A binder for this site on a DUF6265 domain-containing protein from Sphingomicrobium faced a mixed chemical problem. The surface, built from strands and loops, set aromatic and aliphatic side chains among acidic and basic ones. Covering the oily groups could pay, but stripping water from a charge without offering it a partner would cost. Every structure and effect described here is a model's prediction, plausible but untested by experiment.

The target sequence was: MLAPILALFLFAAHPGHDGGLEEVPTQTALEHAAWMEGRWVGTGMGGDVEEVWSPAQGGQMVGHLTYARDGKVIFYELMLLRPSEGALEMLVKHFDGDFTAWEEKDEWIRFAPETTDPGVLLFKGLTIFHDAGRMDATVRMKQADGSVKDVLFQLERAE

The starting nanobody, numbered sequentially along its chain, was: DVQLQESGGGLVQAGGSLRLSCAASGSSDMIFPIGWWRQAPGKEREFVARIIFGILTSLADSVKGRFTISIDSAENTLALQMNRLKPEDTAVYYCFAKRFGKYWGQGTQVTVSS

Here is the predicted structure of the unmutated complex.
Amino acid sequence: MLAPILALFLFAAHPGHDGGLEEVPTQTALEHAAWMEGRWVGTGMGGDVEEVWSPAQGGQMVGHLTYARDGKVIFYELMLLRPSEGALEMLVKHFDGDFTAWEEKDEWIRFAPETTDPGVLLFKGLTIFHDAGRMDATVRMKQADGSVKDVLFQLERAE
Amino acid sequence: DVQLQESGGGLVQAGGSLRLSCAASGSSDMIFPIGWWRQAPGKEREFVARIIFGILTSLADSVKGRFTISIDSAENTLALQMNRLKPEDTAVYYCFAKRFGKYWGQGTQVTVSS
Repeated sequence: MLAPILALFLFAAHPGHDGGLEEVPTQTALEHAAWMEGRWVGTGMGGDVEEVWSPAQGGQMVGHLTYARDGKVIFYELMLLRPSEGALEMLVKHFDGDFTAWEEKDEWIRFAPETTDPGVLLFKGLTIFHDAGRMDATVRMKQADGSVKDVLFQLERAE
Repeated sequence: DVQLQESGGGLVQAGGSLRLSCAASGSSDMIFPIGWWRQAPGKEREFVARIIFGILTSLADSVKGRFTISIDSAENTLALQMNRLKPEDTAVYYCFAKRFGKYWGQGTQVTVSS
């Protein structure tokens, strides 16, 4: 008597009932950022910015940013965007133009999650808004004197 | 080039506080990292705190909750507020900046007595 083959049965009986099943909430948050995939070019902090995002894979999106002034790269970023606390977190590491890291090997910058909606990603200290191929990222920064300053990055999807 | 000058070190009893300052000259570009490292006798220099873009802060685990790093806009200086100091915080504290190279101040001694 031989026991040969495993038959796979997909039973999609419950999608959409109550909507937020366990597997959907974190995936839904990441889907709100799916528009970020691709290449974006623009300006911020008085320089030129290029940002590239891969599609979601392995439960997260990975991106990188190049910041340049006068035709020279000043720093790079490696970025992770992934589900956290019912929304998304953004993790960032920075590198000089000579590719040496700014953060220690086991440290990173974290923008903690707040809220995600289609075209609107809110983090503690970072807001990303998308409309019609334009991405605006505003970093809310607390100054030493306690005042708040917004720093704007304006990017457009590149052809 | 960046020139860095520390001040504010000294002798303090355990549980006390100190505030270190670092004046930076030669460049006012707030994009680049600036922060603090320390070196105890016989040990390697270790990371303490850093600011990036003038506002994004990181602290070593050993000082989280006790130390605060900030930019003093009125004096245009980097500050390290050190509270609840312990004898193991005894070290020379260096201001550090990274901008296509590494720039160190001369250091300021912090001694915490028990």

Each variant was made from the best design so far, called the template, and compared with it. All swaps were in the binder's three recognition loops, CDR1 to CDR3.

S28D, in CDR1, ranked lower. The serine had no lasting contact with the target, and the aspartate variant could not be placed reliably, so the contacts did not explain the loss.

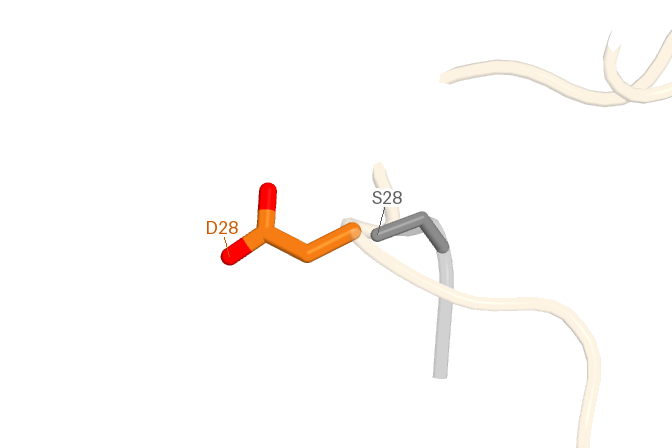
S28D overlaid on the template's pose with no target residue near enough to draw, the old side chain gray and the new orange, with blue reserved for target residues in the close-ups. In every panel, a dashed line is a polar contact in that particular model; only those that persist from model to model count as bonds in the text.

The CDR2 swaps F53N, I55S and S58F together were predicted to weaken binding greatly. F53 had nestled among the target's M45, F75, H94 and W102, I55 had rested on its M141, and S58 had grazed its E107. No dependable pose emerged. Replacing hydrophobic anchors with small polar groups was a plausible cause, though the swaps could not be judged separately.

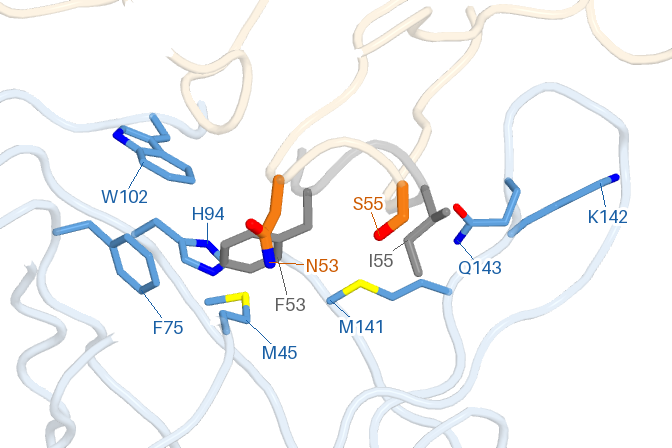
F53N and I55S with the target's M45, F75, H94, W102 and M141.

A variant combining P33A in CDR1 with L56Y and S58K in CDR2 ranked lower. Alanine gave up the proline's contact with the target's W102. Y56 kept the leucine's contact with the target's I109, reached F111 and hydrogen-bonded to the R140 backbone, while K58 lay against E107. The binder shifted, and its R50 lost a salt bridge to the target's E104. The new contacts apparently did not repay these losses.

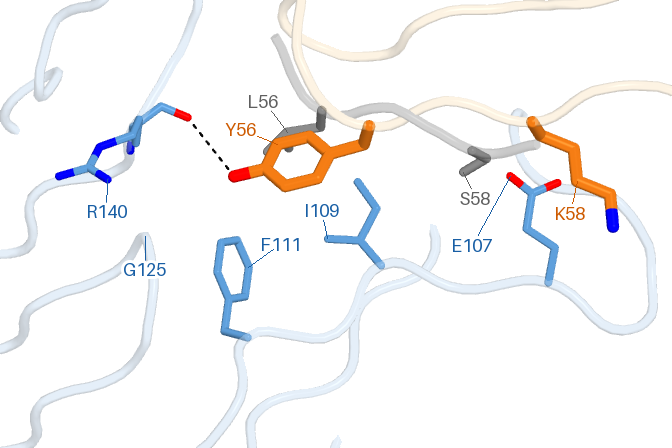
L56Y and S58K with the target's E107, I109, F111 and R140.

S58T alone was predicted to impair binding. Serine had only brushed the target's E107, and threonine left the pose uncertain. The added methyl group may have been awkward there, but such a faint contact offered little explanation.

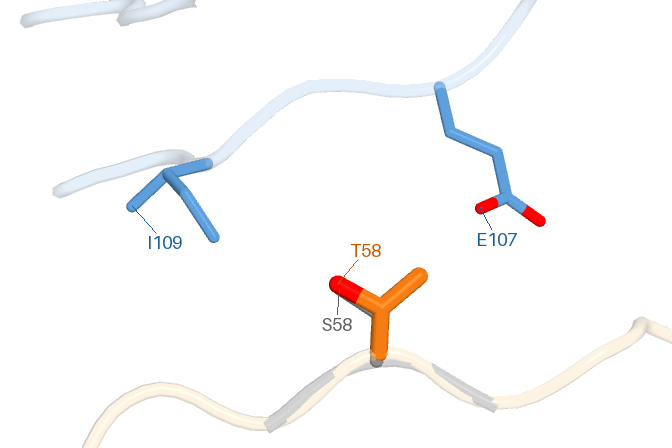
S58T overlaid on the template's pose beside the target's E107 and I109.

With I31P in CDR1, I55F in CDR2 and F100W in CDR3, the design was expected to be a much weaker binder. The original residues had touched the target's Y67 and F75, its M141, and its I74 and G97, respectively. The variant had no trustworthy pose. Proline could have bent CDR1, or the larger rings could have crowded the interface.

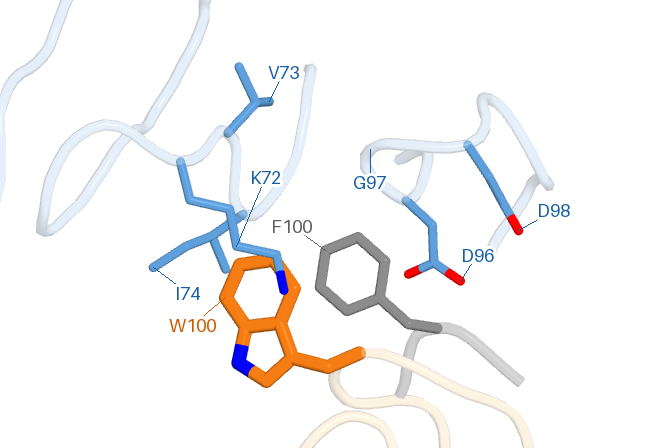
F100W with the target's I74, D96 and G97.

I55R ranked far lower. It replaced the isoleucine on the target's M141 with a long, positively charged side chain, and the complex could no longer be modelled with confidence. The target's nearby R140, K142 and K149 suggested charge repulsion.

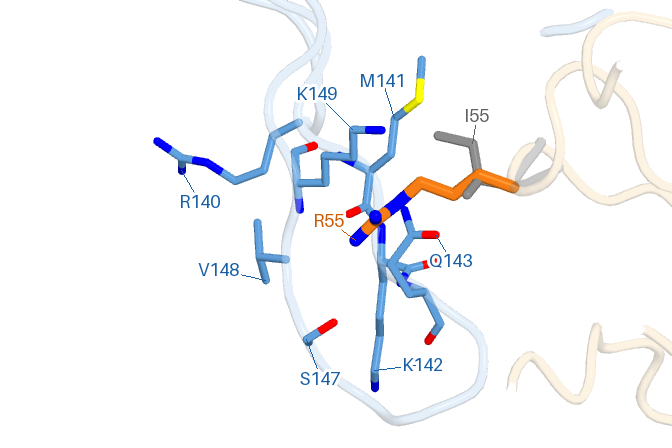
I55R overlaid on the template's pose near the target's R140, M141, K142 and K149.

F53V was predicted to impair binding severely, and no reliable pose remained. Valine was still hydrophobic, but probably too short to span the target's M45, F75, H94 and W102 as the ring had. This single swap suggested that oiliness was not enough without size and shape.

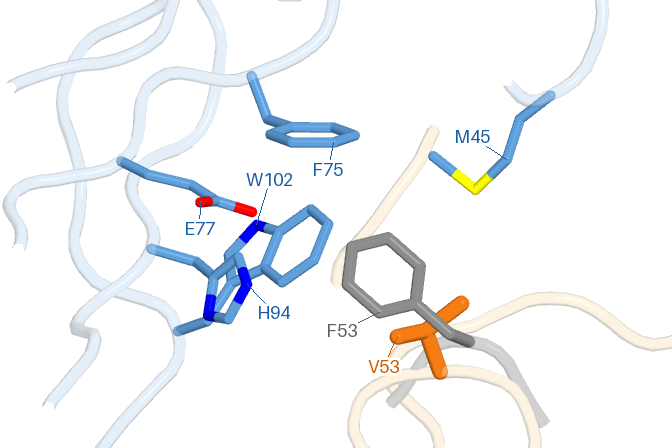
F53V overlaid on the template's pose among the target's M45, F75, H94 and W102.

The CDR1 swap F32Y was expected to give a weaker binder. Phenylalanine had leaned on the target's I74, whereas the tyrosine variant's position was unresolved. The added hydroxyl may have lacked a partner in these nonpolar surroundings.

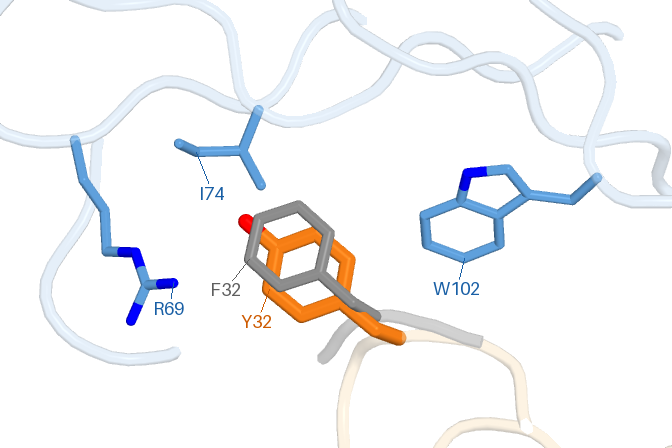
F32Y with the target's R69, I74 and W102.

K98P, in CDR3, ranked far lower. Lysine had formed a salt bridge with the target's D96, hydrogen-bonded to its T100 and lain against its W102. Proline could supply neither the charge nor the reach, and it also restricts the backbone. Any of these could explain why no convincing pose was found.

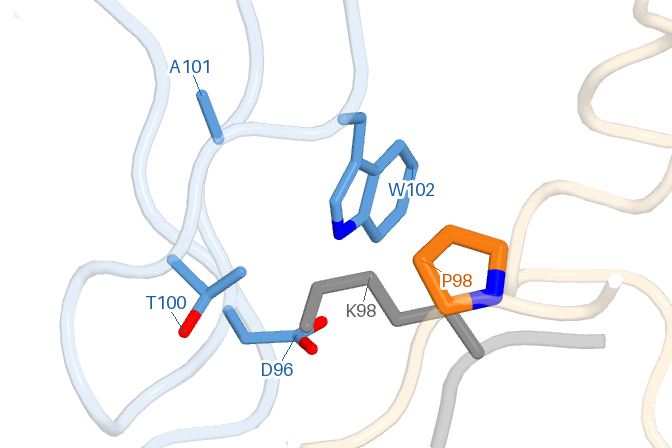
K98P with the target's D96, T100 and W102.

P33M, I52Y and I55F together left predicted binding about the same. M33 only skimmed the target's W102, on which proline had rested. In CDR2, Y52 kept the isoleucine's contact with W102, added the target's H94 and I109, and hydrogen-bonded to its E103. F55 lay against the target's G125 and R140 instead of M141. As the pose moved, the binder's D29 traded the target's R69 for K149, and R50 lost its bridge to E104. Gains and losses seemed to cancel, and phenylalanine at 55 was evidently tolerable in this company.

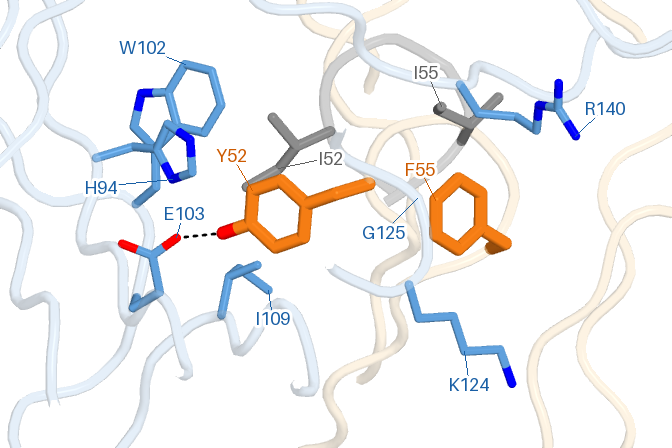
I52Y and I55F with the target's H94, W102, E103, I109, G125 and R140.

P33I was predicted to strengthen binding greatly, and it became the template. Isoleucine touched the target's W102 just as proline had, but the binder settled differently. Its F32 gained the target's M45 and F75, and its M30 reached M141. Salt bridges from the binder's D29 to R69 and from R50 to E107 were lost. A branched side chain on a less constrained backbone probably let CDR1 fit the hydrophobic patch more fully, outweighing those exposed charge pairs.

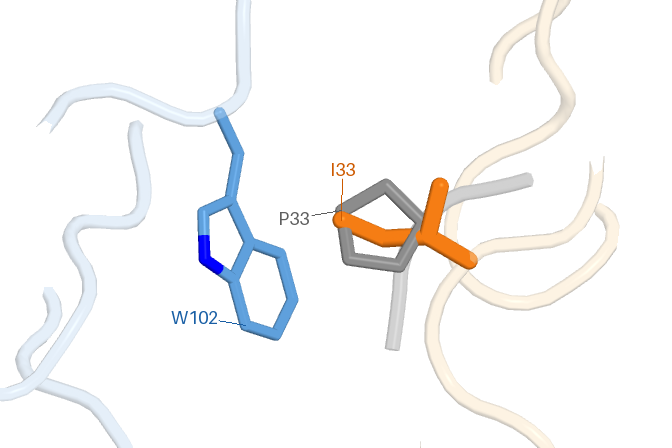
P33I beside the target's W102.

On this template, F32L, L56F and R99K ranked about level. L32 retained the target's M45, F75 and W102 but lost the ring's reach to Y67 and I74. F56 kept the target's I109 and exchanged W108 for F111. In CDR3, R99 had sat near the target's like-charged R69, whereas K99 just grazed I74. Relief of that repulsion may have offset the reduced packing at 32.

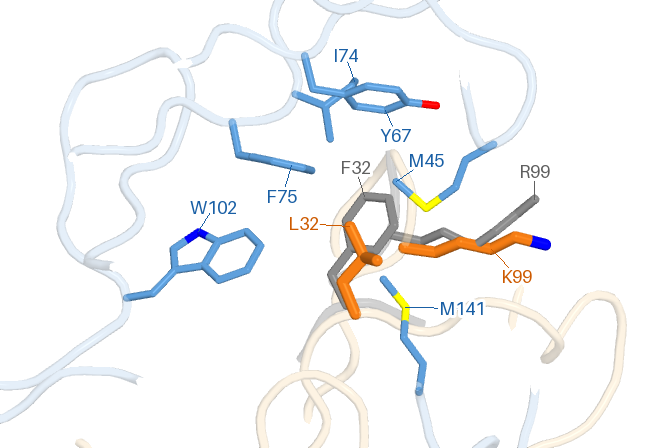
F32L and R99K with the target's M45, Y67, I74, F75 and W102.

F53Y made no appreciable difference to predicted binding. Tyrosine gave up the phenylalanine's contacts with the target's M45, F75 and W102, but kept H94 and M141 and reached I109. It also hydrogen-bonded to H94 and, backbone to backbone, to K142. Unlike valine, it preserved a ring, and its polar bonds plausibly made up for the lost packing.

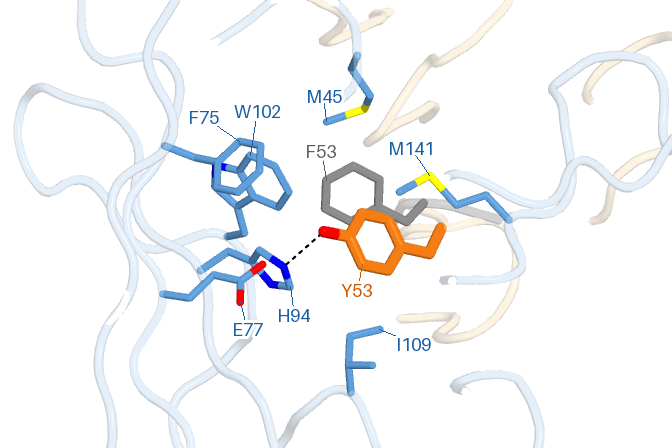
F53Y with the target's M45, F75, H94, W102, I109 and M141.

I55E also ranked about even with the template. In the shifted pose, isoleucine had rested on the target's I109 and F111, while glutamate made only glancing contact with I109 and K142. Hydrophobic packing here thus appeared dispensable. The basic neighborhood may have suited an acid better than arginine, although those swaps were made on different templates.

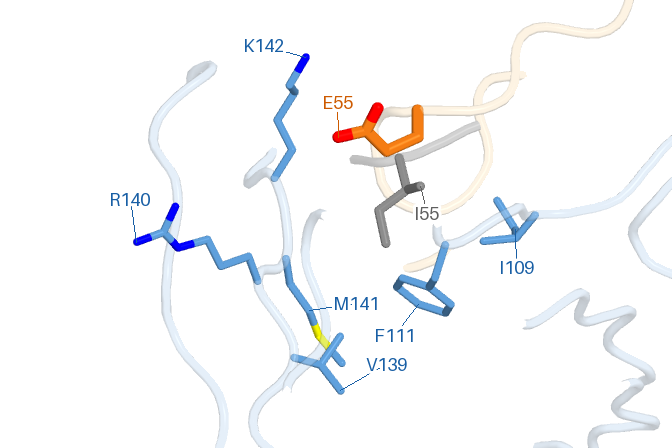
I55E with the target's I109, F111 and K142.

M30I in CDR1, with I55L and T57D in CDR2, was expected to be a stronger binder and became the template. Methionine had touched the target's M141 and Q143, whereas I30 settled against M45 and V151. L55 kept the isoleucine's contacts with the target's I109 and F111. D57 brushed the target's E107, where threonine had made no steady contact. The more hydrophobic setting of I30 was a possible reason for the gain, but no swap was tested alone.

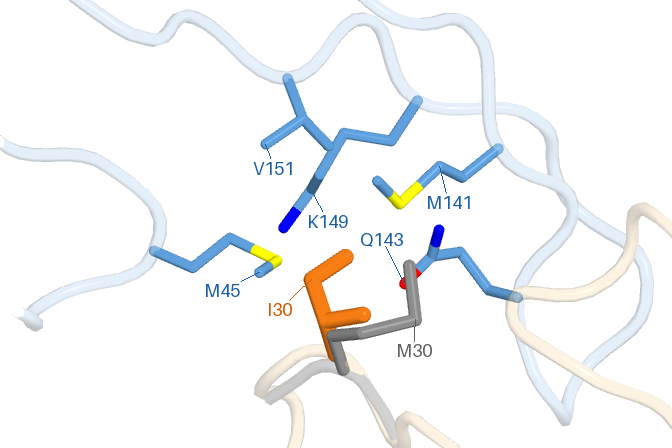
M30I with the target's M45, M141, Q143 and V151.

I33L, S58H and F100H together were predicted to weaken binding sharply. L33 still touched the target's W102. H58 lay against the target's E104 and E107 but lost the serine's hydrogen bond to E107. H100 hydrogen-bonded to the target's Y67 and R69, giving up the phenylalanine's packing against Y67 and I74. The binder's R50 regained its bridge to E107. Added polar contacts seemed a poor exchange for the hydrophobic ring, though either of the other swaps could have contributed.

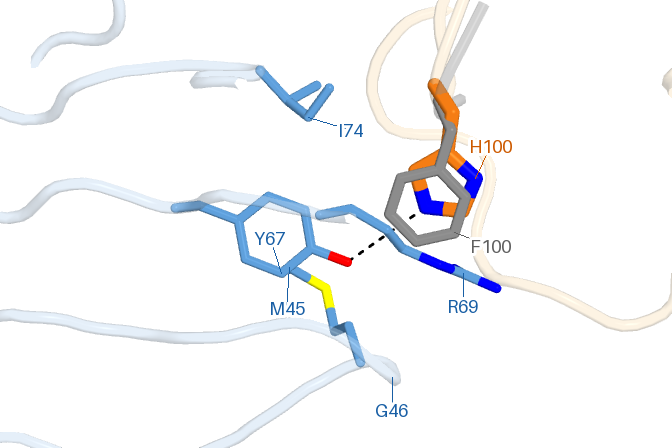
F100H with the target's Y67, R69 and I74.

The best design overall carried M30I, P33I, I55L and T57D. It ranked far higher than the start, and its interface was predicted with confidence.

Its sequence was: DVQLQESGGGLVQAGGSLRLSCAASGSSDIIFIIGWWRQAPGKEREFVARIIFGLLDSLADSVKGRFTISIDSAENTLALQMNRLKPEDTAVYYCFAKRFGKYWGQGTQVTVSS

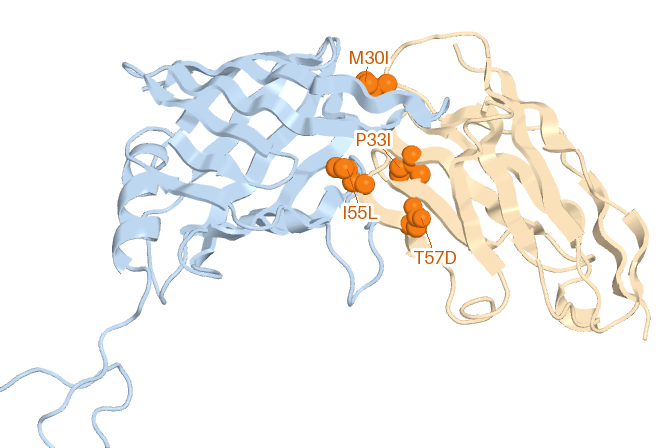
The whole final complex, with the target pale blue, the binder pale orange and the side chains that differ from the start as orange spheres.

The predictions favored a well-fitted hydrophobic core centered on the target's W102, M45 and F75. The binder's position 33 did best with isoleucine, and 53 called for an aromatic ring, either phenylalanine or tyrosine. Phenylalanines at 32 and 100 covered the target's Y67 and I74, while aliphatic residues at 30, 52, 55 and 56 extended the contact toward its V151, I109 and F111. Around this core, the favored design paired the binder's K98 and K102 with the target's D96, R50 with E104, and a small S58 with E107.

The predictions argued against shrinking the binder's 53, or placing arginine at 55, proline at 98, tyrosine at 32 or aspartate at 28. Every variant that enlarged 58 or replaced F100 also ranked lower, though mostly alongside other swaps. Extra hydrogen bonds and salt bridges were no sure route to better predicted binding when they came at the expense of hydrophobic fit.